Mutating a nanobody against a Botryosphaeriaceae cell wall beta-glucan synthesis protein

The target was a cell wall beta-glucan synthesis protein from Botryosphaeriaceae, or possibly one domain of it: MYFPTTTLLTGLIASLAAVASAQSGNPITVPAAKQINPAGKPFDIKWEPTTDGKVSLTLWKGATTNLQNITNIAENIDNSGTYTWTPPKSLAKAADYAVKLDAADGSFQYSSQFEISEA

The starting nanobody, numbered sequentially along its chain: DVQLVESGGGLVQAGGSLRVSCAASGRTTGIEGVGWFRQAPGKEREFVAAIMLNFGKTYYADSVKGRFTISRDSAKNTVYLQMNSLKPEDTAVYYCAAMDFQRHGSVRSKGNYDYWGQGTQVTVSS

Co-folded model of the target and the binder:
């Protein structure tokens, strides 16, 4: 008794969906989701460079559909993939912060939301 | 729920200037940026300029850099495109577009704009 084996090509559809969502405009990898960064302590903001020209970093806070700009981090820096930032001690403790990267070509993205702690 | 109305188009001689306006009404909360696009007959709609409403950061197509200036008057919910040193190649319908908040994208991509005006004709004669 022979059963014909049907090979399903399942990987192709999933691959197309994954490519569409995550890789636009210098994806930020640090801060990671829920990463805790004490105010006053330096940490490296990290991203994967994909564009030519300078980038700018700004700090945002709030719900995804109502993020508010808090302060500049760095304006017109080299697109090297890293920037050491010391969050000001004056920043409120909260877990809904995000970093926005703006590129010279007009592409942009936000990091996952992360925490700034007091200590 | 955002309505965009362009105005100020018209006929102008090459080398002349024109200012087009984009007035926004309705729900404007959550709008991150406003862009201008243009479409010449037989061509795809192309990026001209954009302003991100945070910090007023501006972007231009290479073909208009140094000649066009985008600006805004937040009190009037209006964005302007000042077009100087106009060329016959600038002849097009100019569309205003607004971008809702999104986690990533590009100001240059028409697919990132959620709301569009009806367009205003700009004609540059030689």
């Amino acid at each position: 008794m022979y059963f014909p084996t049907t090979t399903l090509l399942t990987g192709l559809i999933a691959s197309l969906a994954a490519v569409a969502s995550a890789q636009s405009g210098n994806p930020i990898t640090v801060p990671a989701a829920k990463q805790i960064n004490p105010a006053g302590k330096p940490f490296d903001i990290k991203w994967e460079p994909t564009t030519d020209g300078k980038v700018s970093l700004t700090l945002w806070k709030g719900a995804t559909t109502n993020l508010q700009n808090i302060t500049n981090i760095a304006e017109n820096i080299d697109n090297s993939g890293t920037y050491t930032w010391t969050p000001p001690k004056s920043l409120a403790k909260a877990a809904d912060y995000a970093v926005k990267l703006d590129a010279a070509d007009g592409s942009f993205q936000y990091s996952s939301q992360f925490e700034i702690s007091e200590a | 729920d955002v309505q965009l109305v362009e105005s100020g188009g018209g006929l102008v001689q090459a080398g002349g200037s024109l200012r087009v306006s984009c007035a926004a009404s309705g729900r404007t909360t959550g709008i991150e940026g406003v862009g201008w696009f243009r479409q010449a007959p037989g061509k795809e709609r192309e990026f001209v300029a954009a302003i991100m409403l945070n910090f007023g950061k501006t972007y231009y197509a290479d073909s208009v850099k140094g000649r066009f200036t985008i600006s805004r008057d937040s009190a009037k919910n209006t964005v302007y495109l000042q077009m100087n040193s106009l060329k016959p190649e600038d002849t097009a319908v100019y569309y205003c577009a607004a971008m809702d908040f999104q986690r990533h994208g590009s100001v240059r991509s028409k697919g990132n704009y959620d709301y569009w005006g009806q367009g205003t004709q700009v004609t540059v004669s030689s």

All structures and binding outcomes here were predicted, and none was tested by experiment.

1. The first mutation was Phe101 to Ala in the binder's CDR3, where the ring had rested against target Thr64, Leu67 and Tyr110. Compared with the starting design, the mutant was predicted to preserve affinity, and the start remained the incumbent, or best design so far. Alanine only grazed target Thr64 and Leu67, while binder Glu32 gained contact with target Phe108. The large ring appeared dispensable.

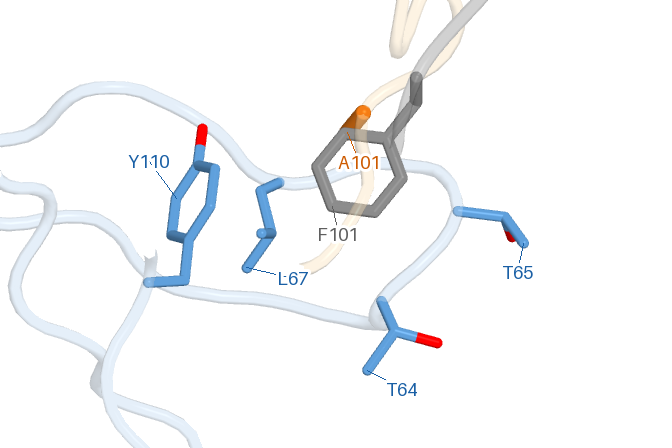
Phe101 to Ala, with the old side chain in gray, the new one in orange, and target Thr64, Leu67 and Tyr110 in blue. Each close-up shows one of several predicted models, with close polar atoms joined by dashes; the text goes by what most predictions agree on, which may be fewer bonds.

2. Arg103 to Lys and Gly105 to Arg altered two CDR3 residues that paired backbone to backbone with target Tyr110 and Phe108, respectively. Arg103 also hydrogen-bonded to the backbone of target Ser111. The result was a far looser predicted binder than the incumbent. Arg105 kept its backbone bond, but Lys103 lost both bonds, and binder Gln102 left target Phe108. Either mutation may have disturbed the loop's alignment with the target strand.

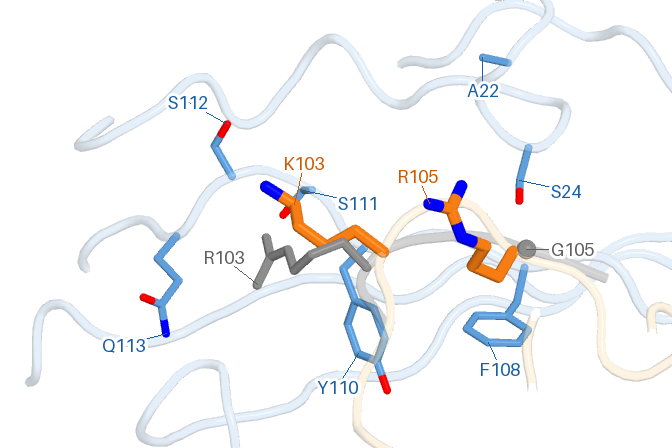
Arg103 to Lys and Gly105 to Arg beside target Phe108, Tyr110 and Ser111.

3. Phe101 to Pro came with His104 to Gly. The phenylalanine had touched target Thr64, Leu67 and Tyr110, while the histidine lay against target Gln109 and bonded to the backbone of Ser21. The model said the pair weakened the interface. Proline retained only target Leu67, and glycine made just glancing contacts. Both residues change backbone flexibility, so the loop's shape may have suffered along with its packing.

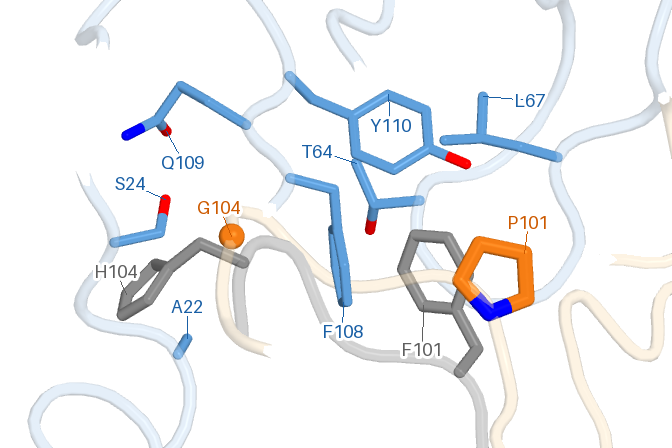
Phe101 to Pro and His104 to Gly near target Leu67, Gln109 and Tyr110.

4. Phe55 to Leu replaced a CDR2 ring lying on target Thr58, Asn69 and Asn72, and Gln102 to Gly removed a side chain from target Phe108. In the prediction, these mutations rendered the binder less sticky. Leu55 merely brushed target Thr58, Asn72 and Asp102, as Gly102 did Tyr110. Thinner packing in two loops at once was a plausible cause.

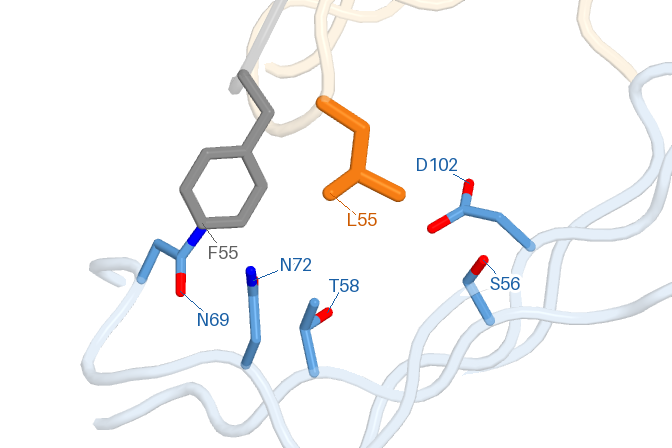
Phe55 to Leu facing target Thr58, Asn69 and Asn72.

5. Gln102 to Gly was next paired with His104 to Glu. The glutamine had touched target Phe108, and the histidine target Gln109 and Ser21. Relative to the incumbent, the mutant was predicted to reduce affinity sharply. Glu104 stayed against target Gln109 without the Ser21 bond, and Gly102 hardly reached the target. Both mutants containing Gly102 had lost ground, perhaps through a floppier loop, though neither isolated it.

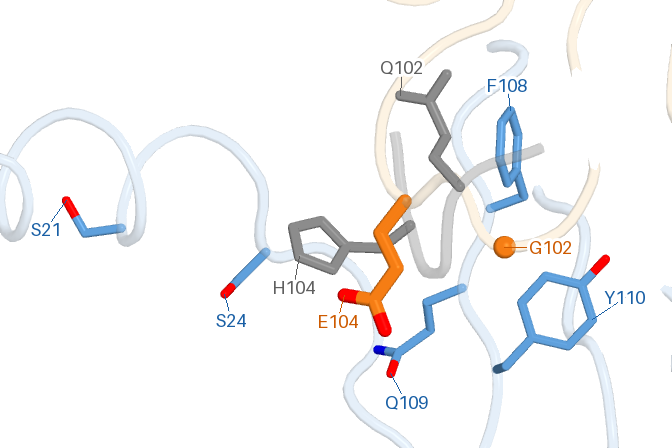
Gln102 to Gly and His104 to Glu with target Ser21, Phe108 and Gln109.

6. Phe101 to Val put a short, branched side chain where the ring had met target Thr64, Leu67 and Tyr110. This gave a tighter predicted binder, which became the incumbent. Valine still touched target Leu67 and Tyr110. Elsewhere, binder Gly30 gained a backbone hydrogen bond to target Asn66, and binder Glu32 and Tyr59 reached target Phe108 and Asp105, respectively. Valine probably kept hydrophobic contact that alanine could not, while letting the other loops settle closer.

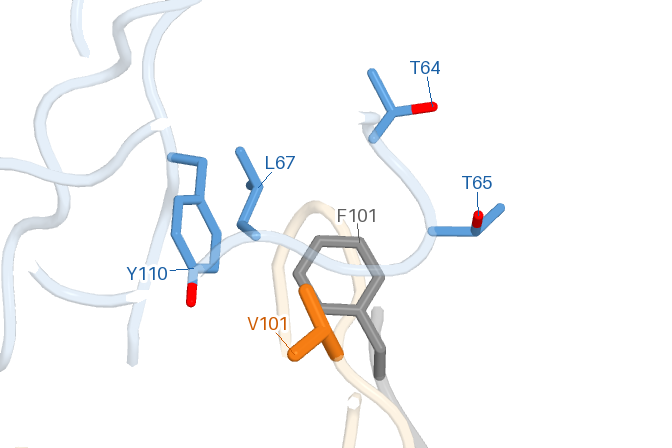
Phe101 to Val beside target Thr64, Leu67 and Tyr110.

7. On the Val101 incumbent, Thr29 to Ala changed a CDR1 residue that skimmed target Asn66 and Gln68, and Tyr59 to Ile changed a CDR2 ring spanning target Ala104, Asp105 and Gly106. According to the model, the interface weakened. Isoleucine reached only target Gly106, and binder Met52 lost target Phe108. The broad tyrosine likely covered this target turn better, although a cost from Ala29 could not be excluded.

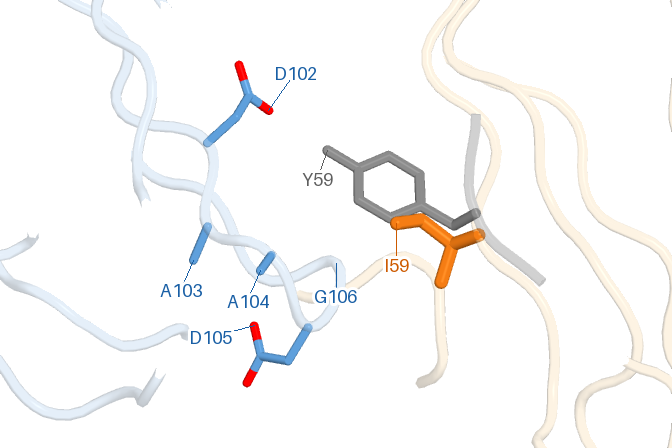
Tyr59 to Ile against target Ala104, Asp105 and Gly106.

8. Glu32 to Arg was combined with Met52 to Asn. Both old residues touched target Phe108, and the glutamate also made a salt bridge with target Lys100 and a hydrogen bond to Tyr110. As computed, the pair made the binder much less sticky. The mutant could not be placed reliably on the target, so its contacts were unknown. Charge repulsion from target Lys100 and lost hydrophobic cover for Phe108 were both reasonable suspects.

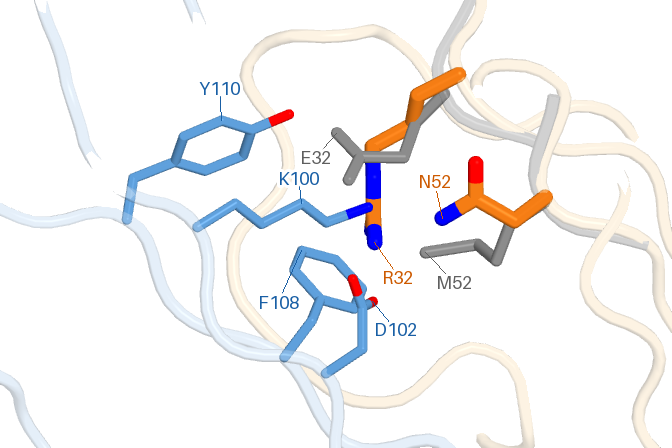
Glu32 to Arg and Met52 to Asn, laid onto the earlier design's pose, with target Lys100, Phe108 and Tyr110.

9. Glu32 to Asp shortened the acid that engaged target Lys100, Phe108 and Tyr110, while Phe55 to Leu replaced the ring on target Thr58 and Asn72. Compared with the incumbent, the pair was predicted to enhance affinity, and both mutations were carried forward. Aspartate kept the salt bridge and the hydrogen bond to target Tyr110, and leucine kept Thr58. These contacts did not explain the gain, but the result suggested that Gly102 had been the greater liability in mutant 4.

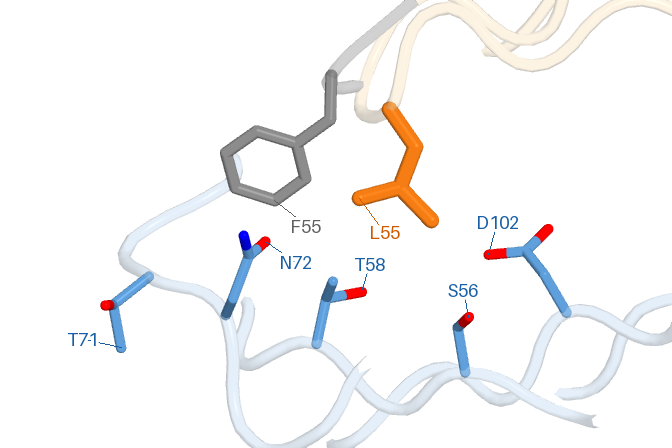
Phe55 to Leu near target Thr58, Asn72 and Asp102.

10. Gln102 to Leu and Gly105 to Asp changed two partners of target Phe108, the first resting against it and the second bonded to its backbone. The resulting binder was predicted to be far looser than the incumbent. No dependable bound structure emerged. A side chain at binder position 105 may have crowded the backbone pairing, though the leucine could also have contributed.

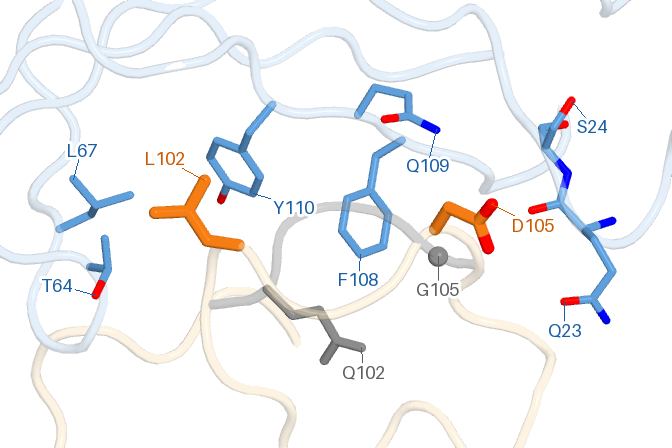
Gln102 to Leu and Gly105 to Asp with target Phe108, Gln109 and Tyr110.

11. Arg108 to Ala removed a CDR3 side chain that hydrogen-bonded to the backbone of target Asp105. The model indicated a weaker interface. Alanine made no consistent contact with the target. As the only mutation, it accounted for the loss, most likely because a methyl group can neither reach that backbone nor donate a hydrogen bond.

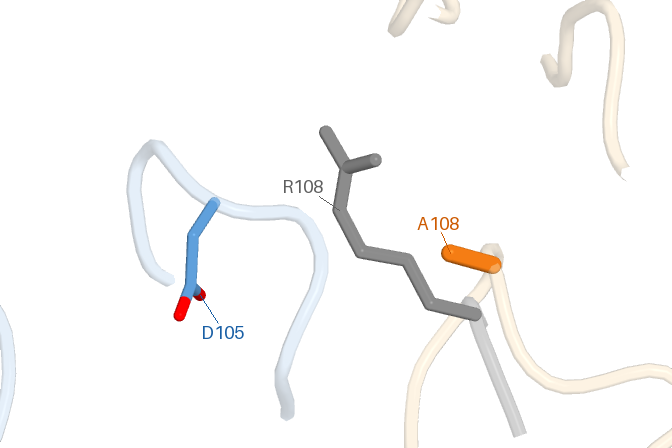
Arg108 to Ala opposite target Asp105.

12. Thr29 to Gly altered a residue in faint contact with target Asn66, and Ser106 to Val one lying against target Ser107. In the prediction, they left the binder far less sticky. Yet Val106 still touched target Ser107, Gly29 gained a backbone hydrogen bond to target Gln68, and binder Val107 reached target Phe108. The contacts offered no explanation for the drop.

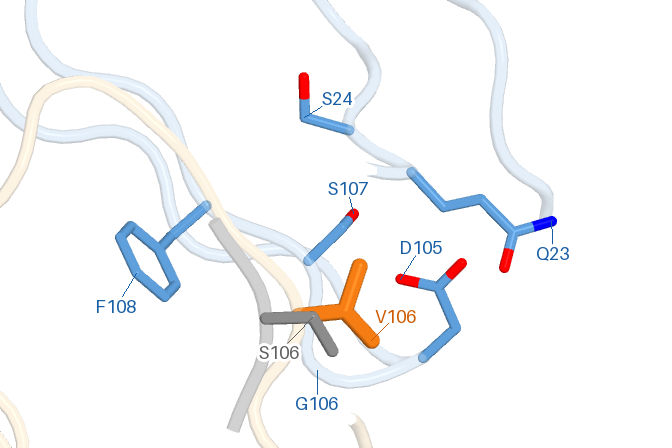
Ser106 to Val alongside target Gly106, Ser107 and Phe108.

13. His104 to Ser and Ser106 to Thr changed the residues resting on target Gln109 and Ser107, respectively. The pair was predicted to leave affinity about level with the incumbent's, and was not kept. Each new residue held the same partner, suggesting that small polar side chains sufficed at both positions.

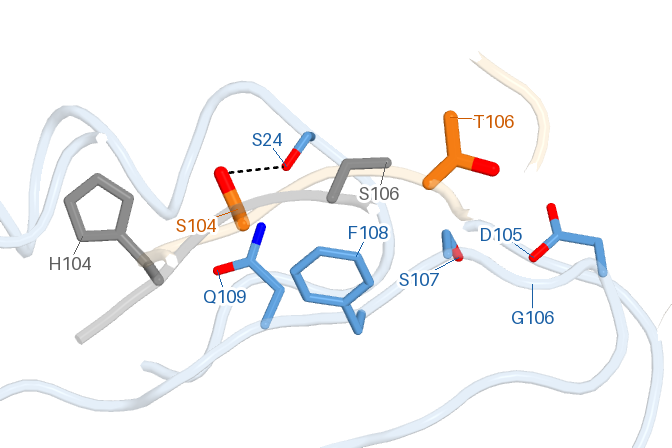
His104 to Ser and Ser106 to Thr beside target Ser107 and Gln109.

14. Tyr59 to Trp enlarged the ring on target Asp105 and Gly106, and Gly105 to Arg added bulk where the binder's backbone paired with target Phe108. The mutant was computed to be a much looser binder. Its position on the target was too uncertain to read contacts from. Arg105 had also been present in mutant 2, which cast suspicion on it without clearing the tryptophan.

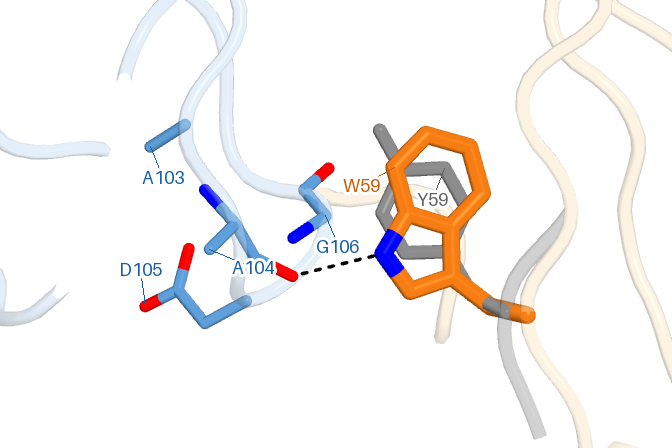
Tyr59 to Trp near target Ala104, Asp105 and Gly106.

15. Asn54 to His was paired with His104 to Glu. The CDR2 asparagine had touched target Trp60 and Asn69 and hydrogen-bonded to Lys100, while His104 lay on target Gln109. The model said the pair strengthened the interface, making this mutant the incumbent. His54 nestled against target Thr58, Trp60 and Lys100 and bonded to Asp102, and Glu104 touched target Gln109 and Tyr110 and bonded to the latter's backbone. Binder Tyr59 and Val101 gained hydrogen bonds to target Ala103 and Tyr110, although binder Asp32 lost its bond to Tyr110 and binder Gln102 left Phe108. A polar ring at position 54 plausibly suited this mixed aromatic and charged patch, but the two mutations' effects could not be separated.

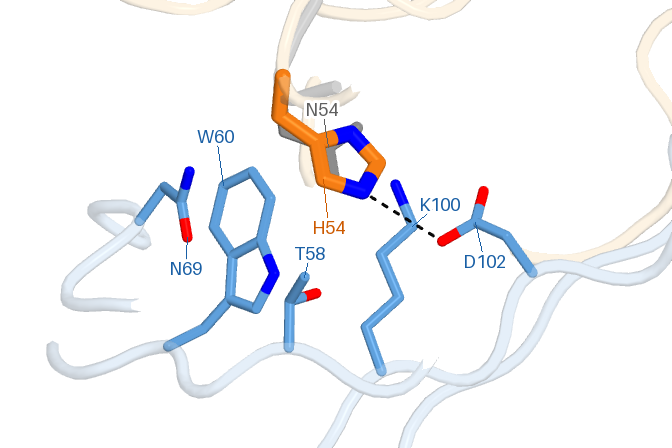
Asn54 to His among target Thr58, Trp60, Lys100 and Asp102.

16. Arg27 to Leu changed a CDR1 residue that grazed target Thr65 and Asn66, and Met99 to Pro a CDR3 residue pressed against target Phe108. As modelled, they rendered the binder far less sticky than the incumbent. Neither new residue held a lasting contact. Binder Val101 also lost target Trp60 and Leu67, and binder Tyr59 its bond to target Ala103, despite some new contacts elsewhere. Proline may have distorted the base of CDR3.

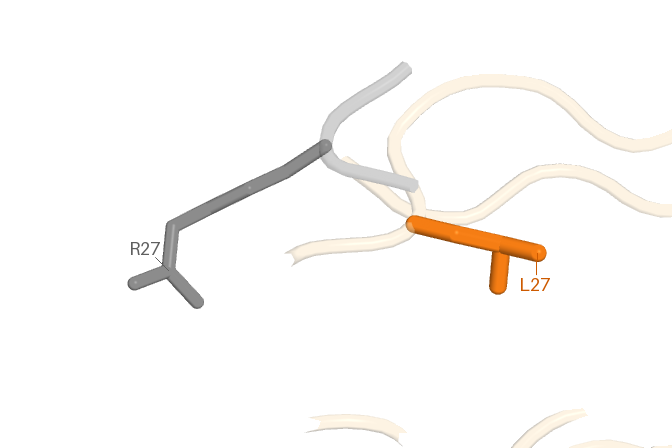
Arg27 to Leu, with the old binder laid onto the new pose and no target residue near enough to draw.

17. Gly105 to Met changed only the residue whose backbone paired with target Phe108. Compared with the incumbent, it was predicted to reduce affinity greatly. No credible bound arrangement was found. This isolated the position, where arginine and aspartate had also accompanied large losses. With positive, negative and nonpolar replacements all faring poorly, the likely requirement was glycine's small size or backbone freedom.

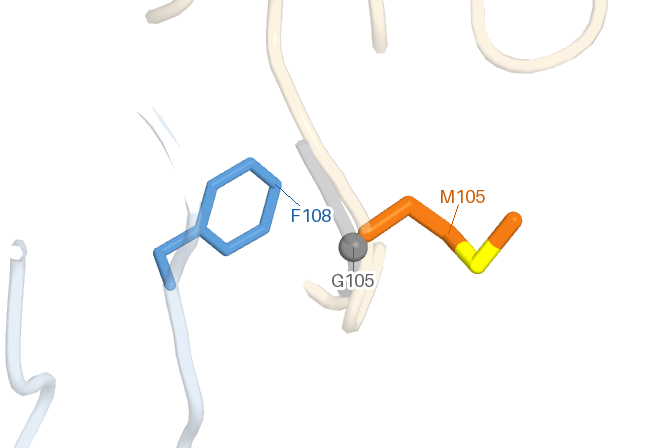
Gly105 to Met next to target Phe108.

18. Leu55 to Val shortened a side chain touching target Ser56, Thr58, Glu75 and Asp102, and Lys57 to Arg replaced one hydrogen-bonded to target Asn76. Together they gave a far looser predicted binder. Valine only skimmed target Thr58 and Asp102, while arginine turned to target Ala104 and the backbone of Lys54. Lost packing, the redirected bond or both probably unsettled CDR2.

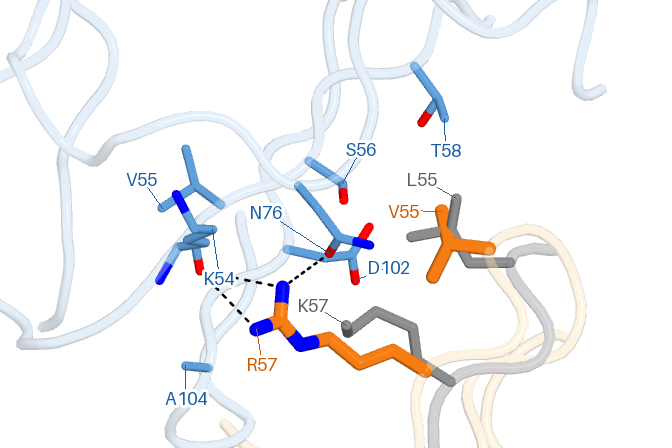
Leu55 to Val and Lys57 to Arg with target Lys54, Thr58, Asn76 and Asp102.

The best design overall was mutant 15, which carried Glu32 to Asp, Asn54 to His, Phe55 to Leu, Phe101 to Val and His104 to Glu. It was predicted to bind far better than the start, with a confidently modelled interface.

Its sequence: DVQLVESGGGLVQAGGSLRVSCAASGRTTGIDGVGWFRQAPGKEREFVAAIMLHLGKTYYADSVKGRFTISRDSAKNTVYLQMNSLKPEDTAVYYCAAMDVQREGSVRSKGNYDYWGQGTQVTVSS

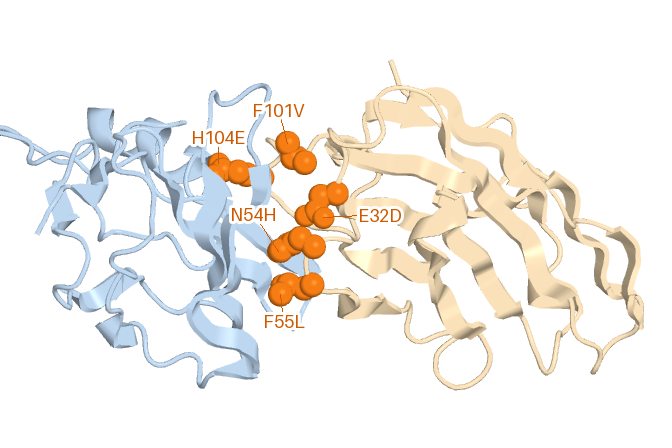
The final complex, with the target in pale blue, the binder in pale orange and the side chains that differ from the start as orange spheres.

Against this target, the predictions favored a CDR3 that paired with the target strand, through backbone bonds from binder Gly105 and Val107 to target Phe108 and Gly106. Around that pairing, they favored methionines at binder positions 52 and 99 against target Phe108, a compact hydrophobic valine at 101 against target Trp60 and Leu67, and an arginine at 108 to reach the backbone of target Asp105. Binder position 104 accepted several polar residues.

In the other loops, where the evidence came from paired mutations, the preferred binder had an acid at 32 for target Lys100, histidine at 54 for target Trp60 and Asp102, leucine at 55 for target Thr58, lysine at 57 for target Asn76, and tyrosine at 59 across the target's Ala104 to Gly106 turn.

The clearest predicted liabilities in the binder were replacing Gly105 and trimming Arg108. Paired mutations also cautioned against a positive charge at 32, proline at 99 or 101, replacing Gln102 or Arg103, and valine at 55 or 106.